Researcher: The target is a cation-binding protein from Bacteroidales: MSHLIADHYQIIQVMSRFGIAVGFGDNSISTVCRQNKVDCPTFLAVVNYVLSGTISDNEISRVSVKALMQYLRQSHIYFLQYSLPEIRRKLLDGIEFSTSDVSFLIIKFFDEYLHEVRTHMEYEERTVFAHINRLLSGDAPADYRIDIYSDHHEQVADKLHELKSLIIKYCPDSASTNLLNSALYDIYRCEEELDSHCRVENDILVPAIRLLEQKIAEGGAGQ

The starting design is a 65-residue minibinder: SEGRREEARRALRELMRRLDRAGGRLSSEFTFSIYEALIEAAASGDPDILLRAIEEGRERLARAQ

Structure prediction before any mutation:
């Protein structure tokens, strides 16, 4: 495990979302997953996808939809309770507001973006996760299909790109250049992390849910 | 001029209040498009450019309601 992180520091966030803390010594990946009660095939599928950008049908067939749902729920907590609020704080502290309508409008744009991300993630937890839970209990949903889900994700990533561009082009007078620059670095990182989150949903979660839907439809009484 | 800058600032605050009141009835895409246009106009440093962007935003908001 430790060598994986030494080569690919972005895996720290994947570990955290599965509930794996650092401090596992020289333990193997399978041992760390077992000790933390993590589904190892699902963990490896996410790690390998984040690193390579590809996933096979065989890997998708082995993932636990329940484990992946928990991973995504922890990801929502990270963005809504930590990442985006911390960026907002740095923007507020780093921008001189007394002299510029631009700085006021940048914060308004950010707040609208945060609202859109929250609305999207709350929609997922009310609808997609409820759909997963019904499928796992063997109930056949009448009206909902996973294909409705994917359209909302792409809009979220695009608006952070636009905000970043507006800040770079029209950067107001700063109260702290280091805080503003730190906020920009955090925006770049958040953009990458949100893109990775959306790709896991589109390329792993959605296909895995489709397989579960098919099994229920084919089996009639099957799991 | 300072008179034009104060006029623009007052008009901007009024538009922002109307957007807040309409918030839940507006799409995020519509709201983002208004904020983006206002940022670009404010960044020009010309209060007349900002006033025109505010007027256009008001007209767009009126049509969306």
């Amino acid at each position: 495990m430790s060598h994986l992180i030494a080569d690919h520091y972005q895996i720290i966030q994947v570990m955290s979302r599965f509930g794996i803390a650092v401090g596992f010594g020289d333990n193997s990946i399978s041992t760390v997953c077992r000790q933390n009660k993590v589904d190892c095939p699902t963990f490896l599928a996410v790690v390998n996808y984040v690193l390579s950008g590809t996933i096979s049908d065989n890997e998708i067939s082995r993932v636990s939809v329940k484990a992946l749902m928990q991973y995504l729920r922890q990801s929502h907590i990270y963005f809504l309770q930590y990442s985006l609020p911390e960026i907002r704080r740095k923007l507020l502290d780093g921008i001189e507001f007394s002299t510029s309508d631009v700085s006021f409008l940048i914060i308004k744009f950010f707040d609208e973006y945060l609202h859109e991300v929250r609305t999207h993630m709350e929609y997922e937890e009310r609808t997609v996760f409820a759909h997963i839970n019904r499928l796992l209990s063997g109930d056949a949903p009448a009206d909902y299909r996973i294909d409705i889900y994917s359209d909302h994700h792409e809009q979220v990533a695009d608006k952070l790109h636009e905000l970043k561009s507006l800040i770079i082009k029209y950067c107001p007078d700063s109260a702290s250049t280091n805080l503003l620059n730190s906020a920009l670095y955090d925006i770049y990182r958040c953009e990458e992390e949100l893109d990775s989150h959306c790709r896991v949903e589109n390329d792993i979660l959605v296909p895995a849910i489709r397989l579960l839907e098919q099994k229920i439809a084919e089996g009639g009484a099957g799991q | 001029s300072e008179g034009r800058r104060e006029e623009a600032r007052r008009a901007l605050r009024e538009l922002m209040r109307r957007l807040d009141r309409a918030g839940g009835r507006l799409s995020s895409e519509f709201t983002f498009s208004i904020y983006e246009a206002l940022i670009e106009a404010a960044a020009s440093g010309d209060p007349d450019i900002l006033l025109r962007a505010i007027e256009e935003g008001r007209e767009r908001l009126a049509r969306a309601q």

Where do they meet?

Modeller: On a helical face of the target, where F104, L105, I106, F109 and L166 form a hydrophobic patch among the charged D101, K108, E112 and K159. The binder's second helix lays F32, Y35, L38 and I39 across it, while its first helix adds L12 and M16. All structures and binding effects here are computed predictions, not measurements.

Researcher: The first trial is L12G/E29H. Binder L12 rests against target D101 and L105, and E29, in the second helix, forms a salt bridge with K159. What happens?

Modeller: Predicted affinity decreases. G12 has no steady target contact, and H29 only grazes K159. Glycine probably costs both packing and helix stability, though the edits' effects cannot be separated.

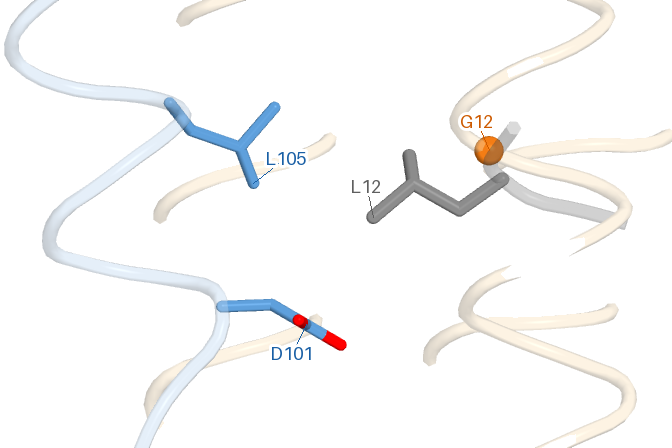
L12G beside target D101 and L105, with the old side chain gray, the new one orange and target residues blue. Throughout, dashed lines are the polar contacts of just the one model drawn; the text follows the consensus of the predictions, so the two can differ.

Researcher: What about L12P alone, replacing that same leucine against target D101 and L105?

Modeller: There is a large decrease in predicted affinity. P12 makes no lasting contact, and binder R9 loses its salt bridge to D101. Proline lacks a backbone hydrogen-bond donor and likely distorts the first helix.

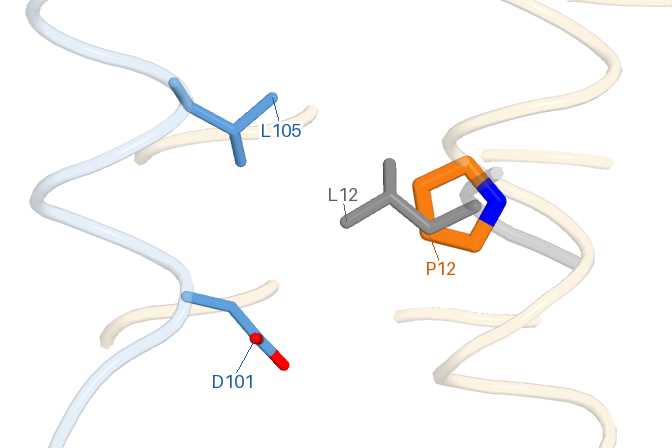
L12P beside target D101 and L105.

Researcher: Binder Y35 lies against target K108, F109 and E112. How does Y35W fare?

Modeller: Predicted affinity decreases sharply. W35 trades E112 for L105. Despite new contacts near target D101, binder F32 loses Y113 and I39 loses I106, suggesting that the larger ring unsettles the helix's seating.

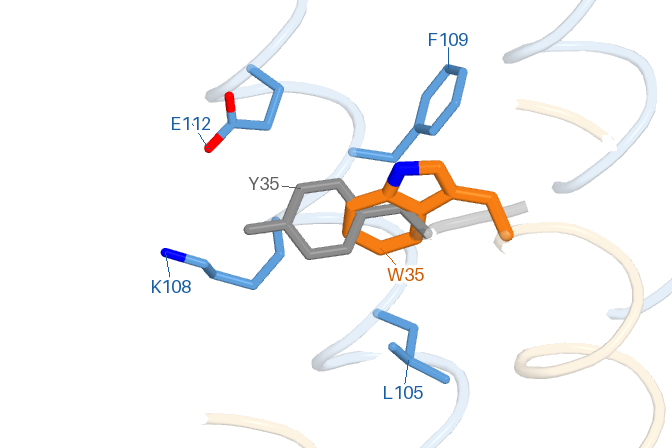
Y35W with target L105, K108, F109 and E112.

Researcher: R9Y/E29Y replaces the binder's salt bridges to target D101 and K159. What follows?

Modeller: A decrease in predicted affinity. Each tyrosine leans on the old partner, but neither offers a complementary charge, which may matter at one site or both.

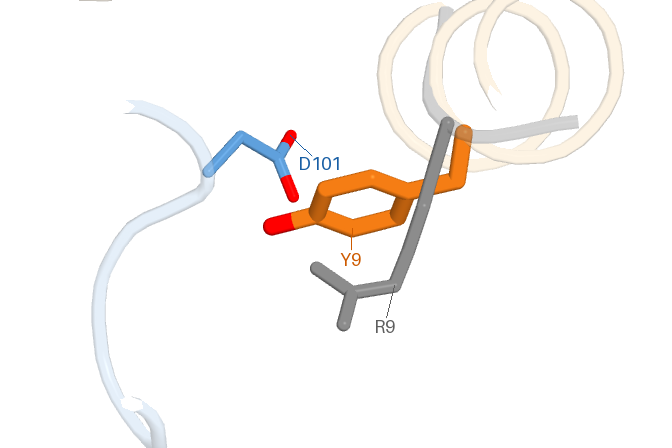
R9Y beside target D101.

Researcher: In the binder's second helix, A42 just brushes target D101, V102 and L105, and A43 meets Y170. What does A42L/A43Y do?

Modeller: It decreases predicted affinity. L42 settles against those neighbours and Y43 keeps Y170, but binder L12 loses L105 and M16 loses F104. The added bulk may lever the first helix away.

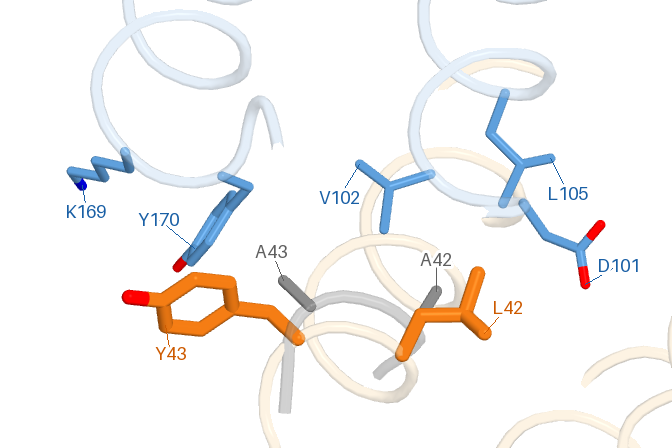
A42L/A43Y with target D101, V102, L105, K169 and Y170.

Researcher: And R9Q/Y35L? Binder R9 pairs with target D101, while Y35 covers K108, F109 and E112.

Modeller: Predicted affinity decreases, and the binder shifts. Q9 hardly reaches D101, and L35 sits against target V102, L105, I106 and L166. Leucine may prefer this greasier spot, although the lost charge could also contribute.

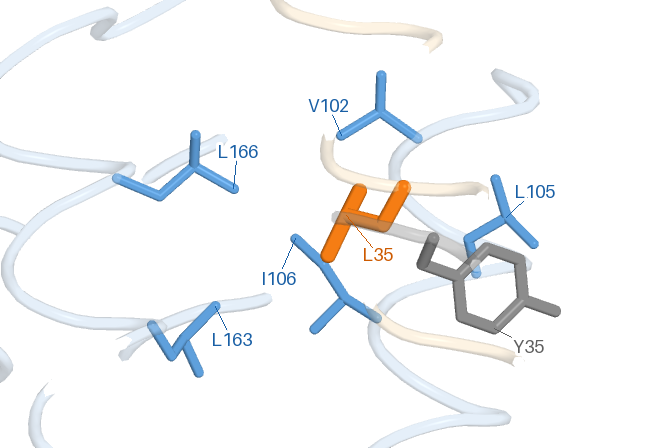
Y35L with target V102, L105, I106 and L166, the old binder laid onto the new pose.

Researcher: What does E29Y do by itself, at the salt bridge to target K159?

Modeller: Predicted affinity is about unchanged, so the starting design remains the incumbent. Y29 scarcely meets K159. That bridge seems dispensable, which points to R9Y as the likelier cost in R9Y/E29Y.

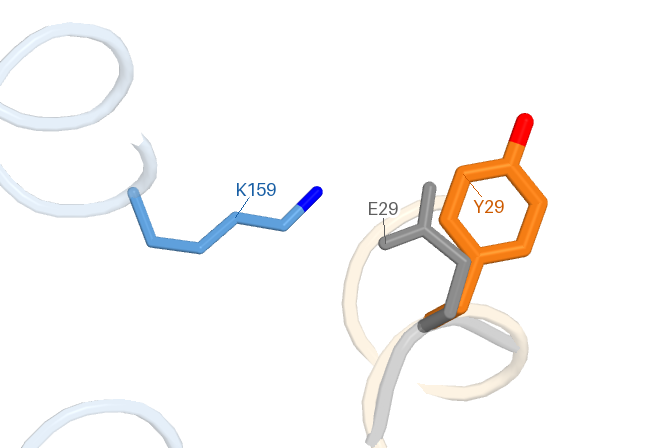
E29Y beside target K159.

Researcher: Binder L38 contacts target L105. What about L38I?

Modeller: Predicted affinity decreases greatly. I38 still meets L105, but binder L12, Y35 and I39 lose contact with D101, F109 and I106, respectively. Isoleucine branches closer to the backbone, which may disturb the surrounding packing.

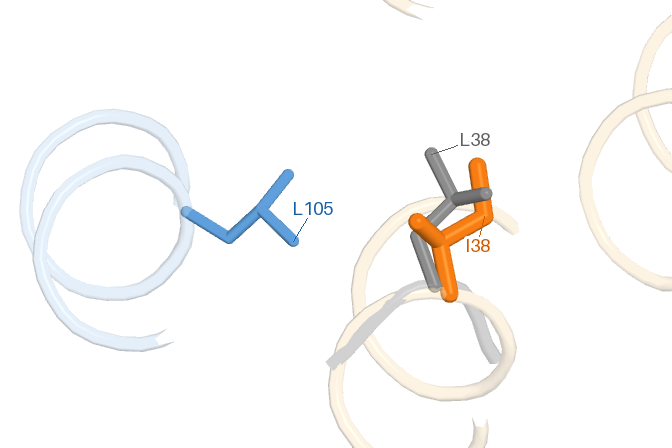
L38I beside target L105.

Researcher: E40D/A43H changes neighbours in the binder's second helix that both touch target Y170. What is the result?

Modeller: The pair decreases predicted affinity. D40 hydrogen-bonds to Y170 and H43 rests against it, but binder R9 loses its bridge to D101. That loss may outweigh the new bond.

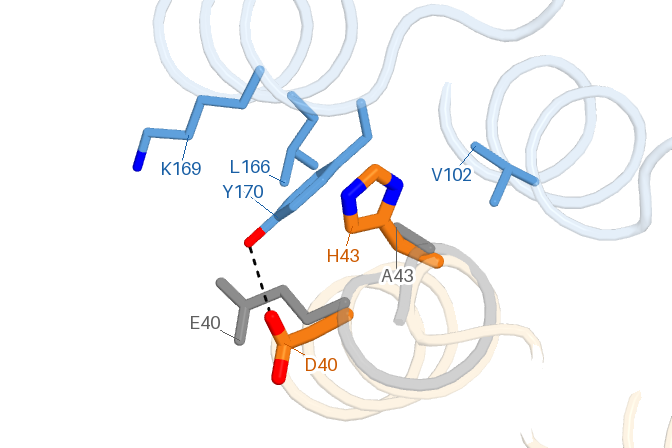
E40D/A43H with target V102, L166, K169 and Y170.

Researcher: Binder D20, in the first helix, only skims target K108, and S28, in the second, hydrogen-bonds to E112. How does D20E/S28H fare?

Modeller: Predicted affinity increases, making this the incumbent. E20 forms a salt bridge with K108, H28 lies against K159, and binder A42 gains contact with D101. Glutamate's extra methylene plausibly brings its charge within reach, but neither edit is tested alone.

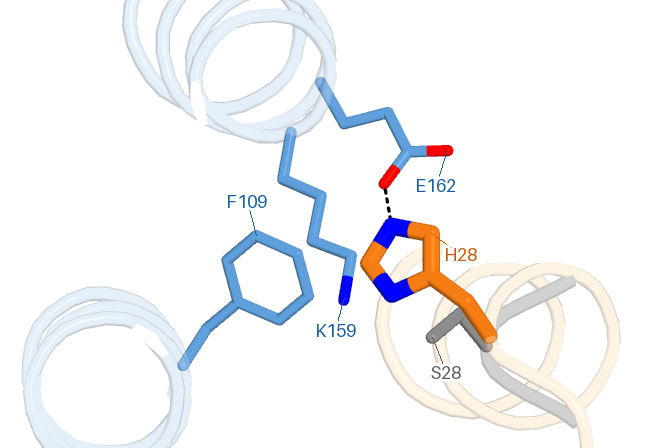
S28H with target F109, K159 and E162, the old binder laid onto the new pose.

Researcher: In this incumbent, Y35 touches target L105, K108, F109 and E112, also hydrogen-bonding to E112, and L38 meets L105. What does Y35I/L38F do?

Modeller: Predicted affinity decreases steeply. The binder cannot be placed reliably, so there are no trustworthy contacts to explain why. Removing one ring and adding another a turn away may spoil the fit.

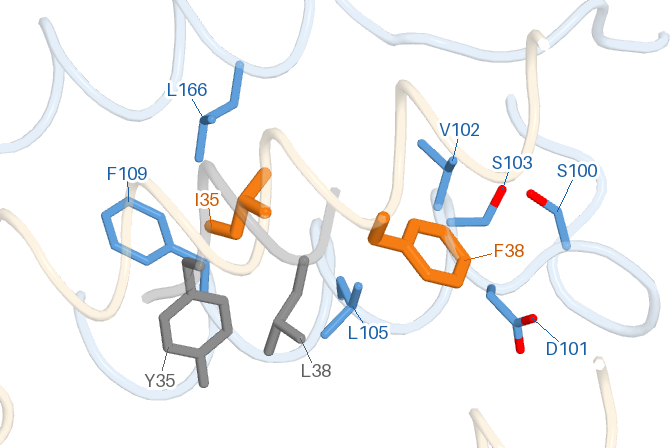
Y35I/L38F laid onto the earlier design's pose, with target D101, V102, L105, F109 and L166.

Researcher: Binder M16 lies against target F104, L105 and K108. What about M16I?

Modeller: It increases predicted affinity and joins D20E/S28H in the incumbent. I16 keeps F104 and K108 but gives up L105. The contacts do not explain the gain; perhaps a less flexible side chain costs less to immobilize.

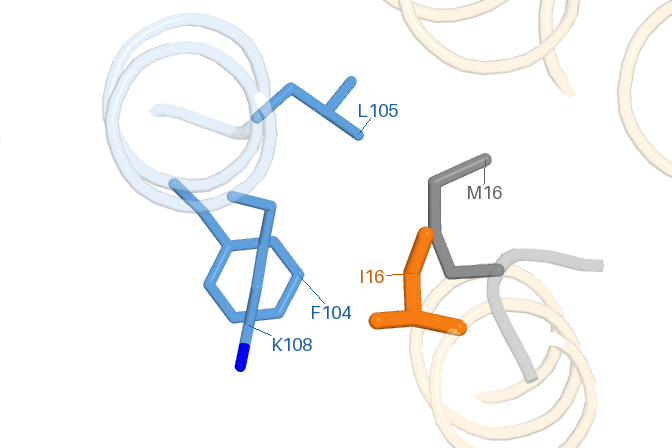
M16I with target F104, L105 and K108.

Researcher: How does Y35W fare on this background, where the tyrosine meets target K108, F109 and E112?

Modeller: Again, the decrease in predicted affinity is large. W35 retains those partners and adds L105, but the incumbent's salt bridge from binder R13 to D101 disappears. On both backgrounds, fitting tryptophan seems to cost interactions elsewhere.

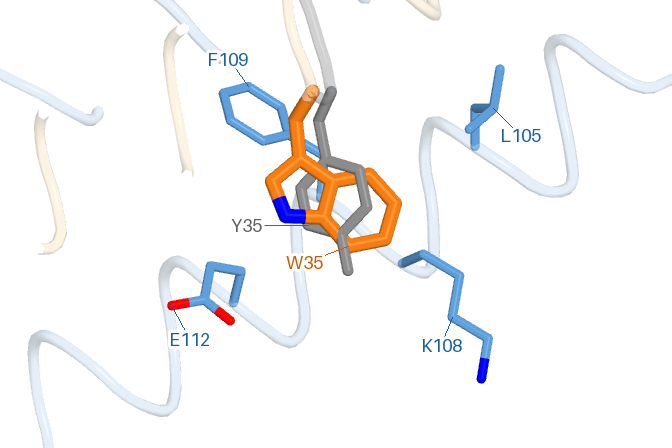
Y35W with target L105, K108, F109 and E112.

Researcher: Binder F32 spans target F109, E112, Y113, E116 and K159, and E40 touches Y170. What follows from F32A/E40D?

Modeller: Predicted affinity decreases. A32 reaches only F109, while D40 keeps Y170 and hydrogen-bonds to it. Lost packing is a likely cause, though E40D appears in both this and an earlier losing pair and may share the blame.

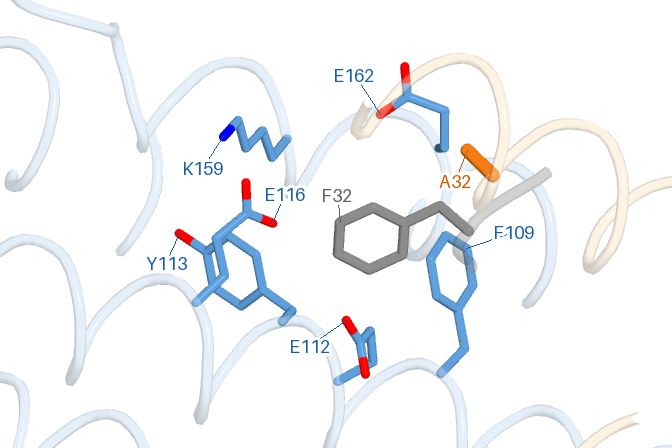
F32A with target F109, E112, Y113, E116 and K159.

Researcher: And F32I/E40K, starting from those same contacts?

Modeller: Predicted affinity holds roughly steady, and the incumbent stays. I32 keeps the phenylalanine's partners except E116, and K40 lies along target L166 and Y170. A sizeable aliphatic side chain may suffice at position 32, unless the lysine offsets a loss.

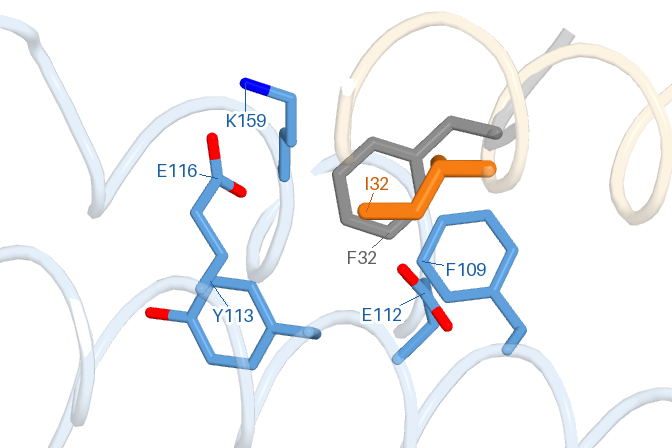
F32I with target F109, E112, Y113, E116 and K159.

Researcher: Which design comes out best overall?

Modeller: The one carrying M16I/D20E/S28H: SEGRREEARRALRELIRRLERAGGRLSHEFTFSIYEALIEAAASGDPDILLRAIEEGRERLARAQ

Its predicted affinity is far higher than the starting design's, and its interface is modelled with confidence. Here H28 hydrogen-bonds to target E112 and touches H115 and E116 rather than K159, so its exact role is uncertain.

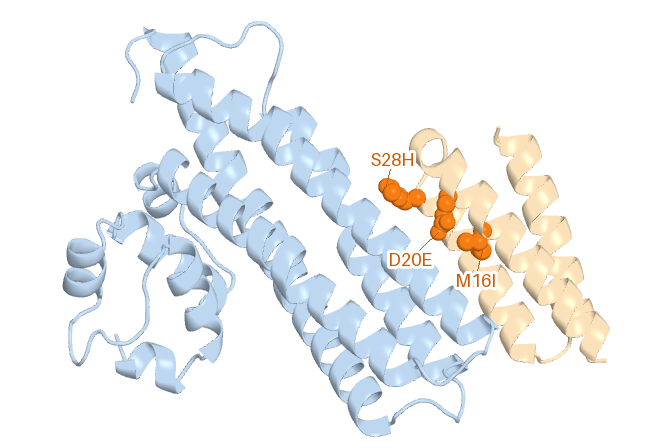
The final complex, target pale blue and binder pale orange, with the M16I/D20E/S28H side chains as orange spheres.

Researcher: So what does this target want from a binder?

Modeller: The predictions favor a closely fitted hydrophobic core over target L105 and F109. On the binder, that means tyrosine at 35, leucine at 12 and 38, isoleucine over methionine at 16, and a substantial hydrophobic side chain at 32. I39 also sits in this core, though no trial varies it.

Around the core, they favor arginine at binder 9 or 13 facing target D101, and glutamate at 20 reaching K108, together with histidine at 28. Position 29 tolerates tyrosine. They disfavor tryptophan at 35, isoleucine at 38 and proline at 12. With less certainty, because the edits come paired, they also disfavor glycine at 12, aliphatic residues at 35, alanine at 32, aspartate at 40 and extra bulk at 42 and 43.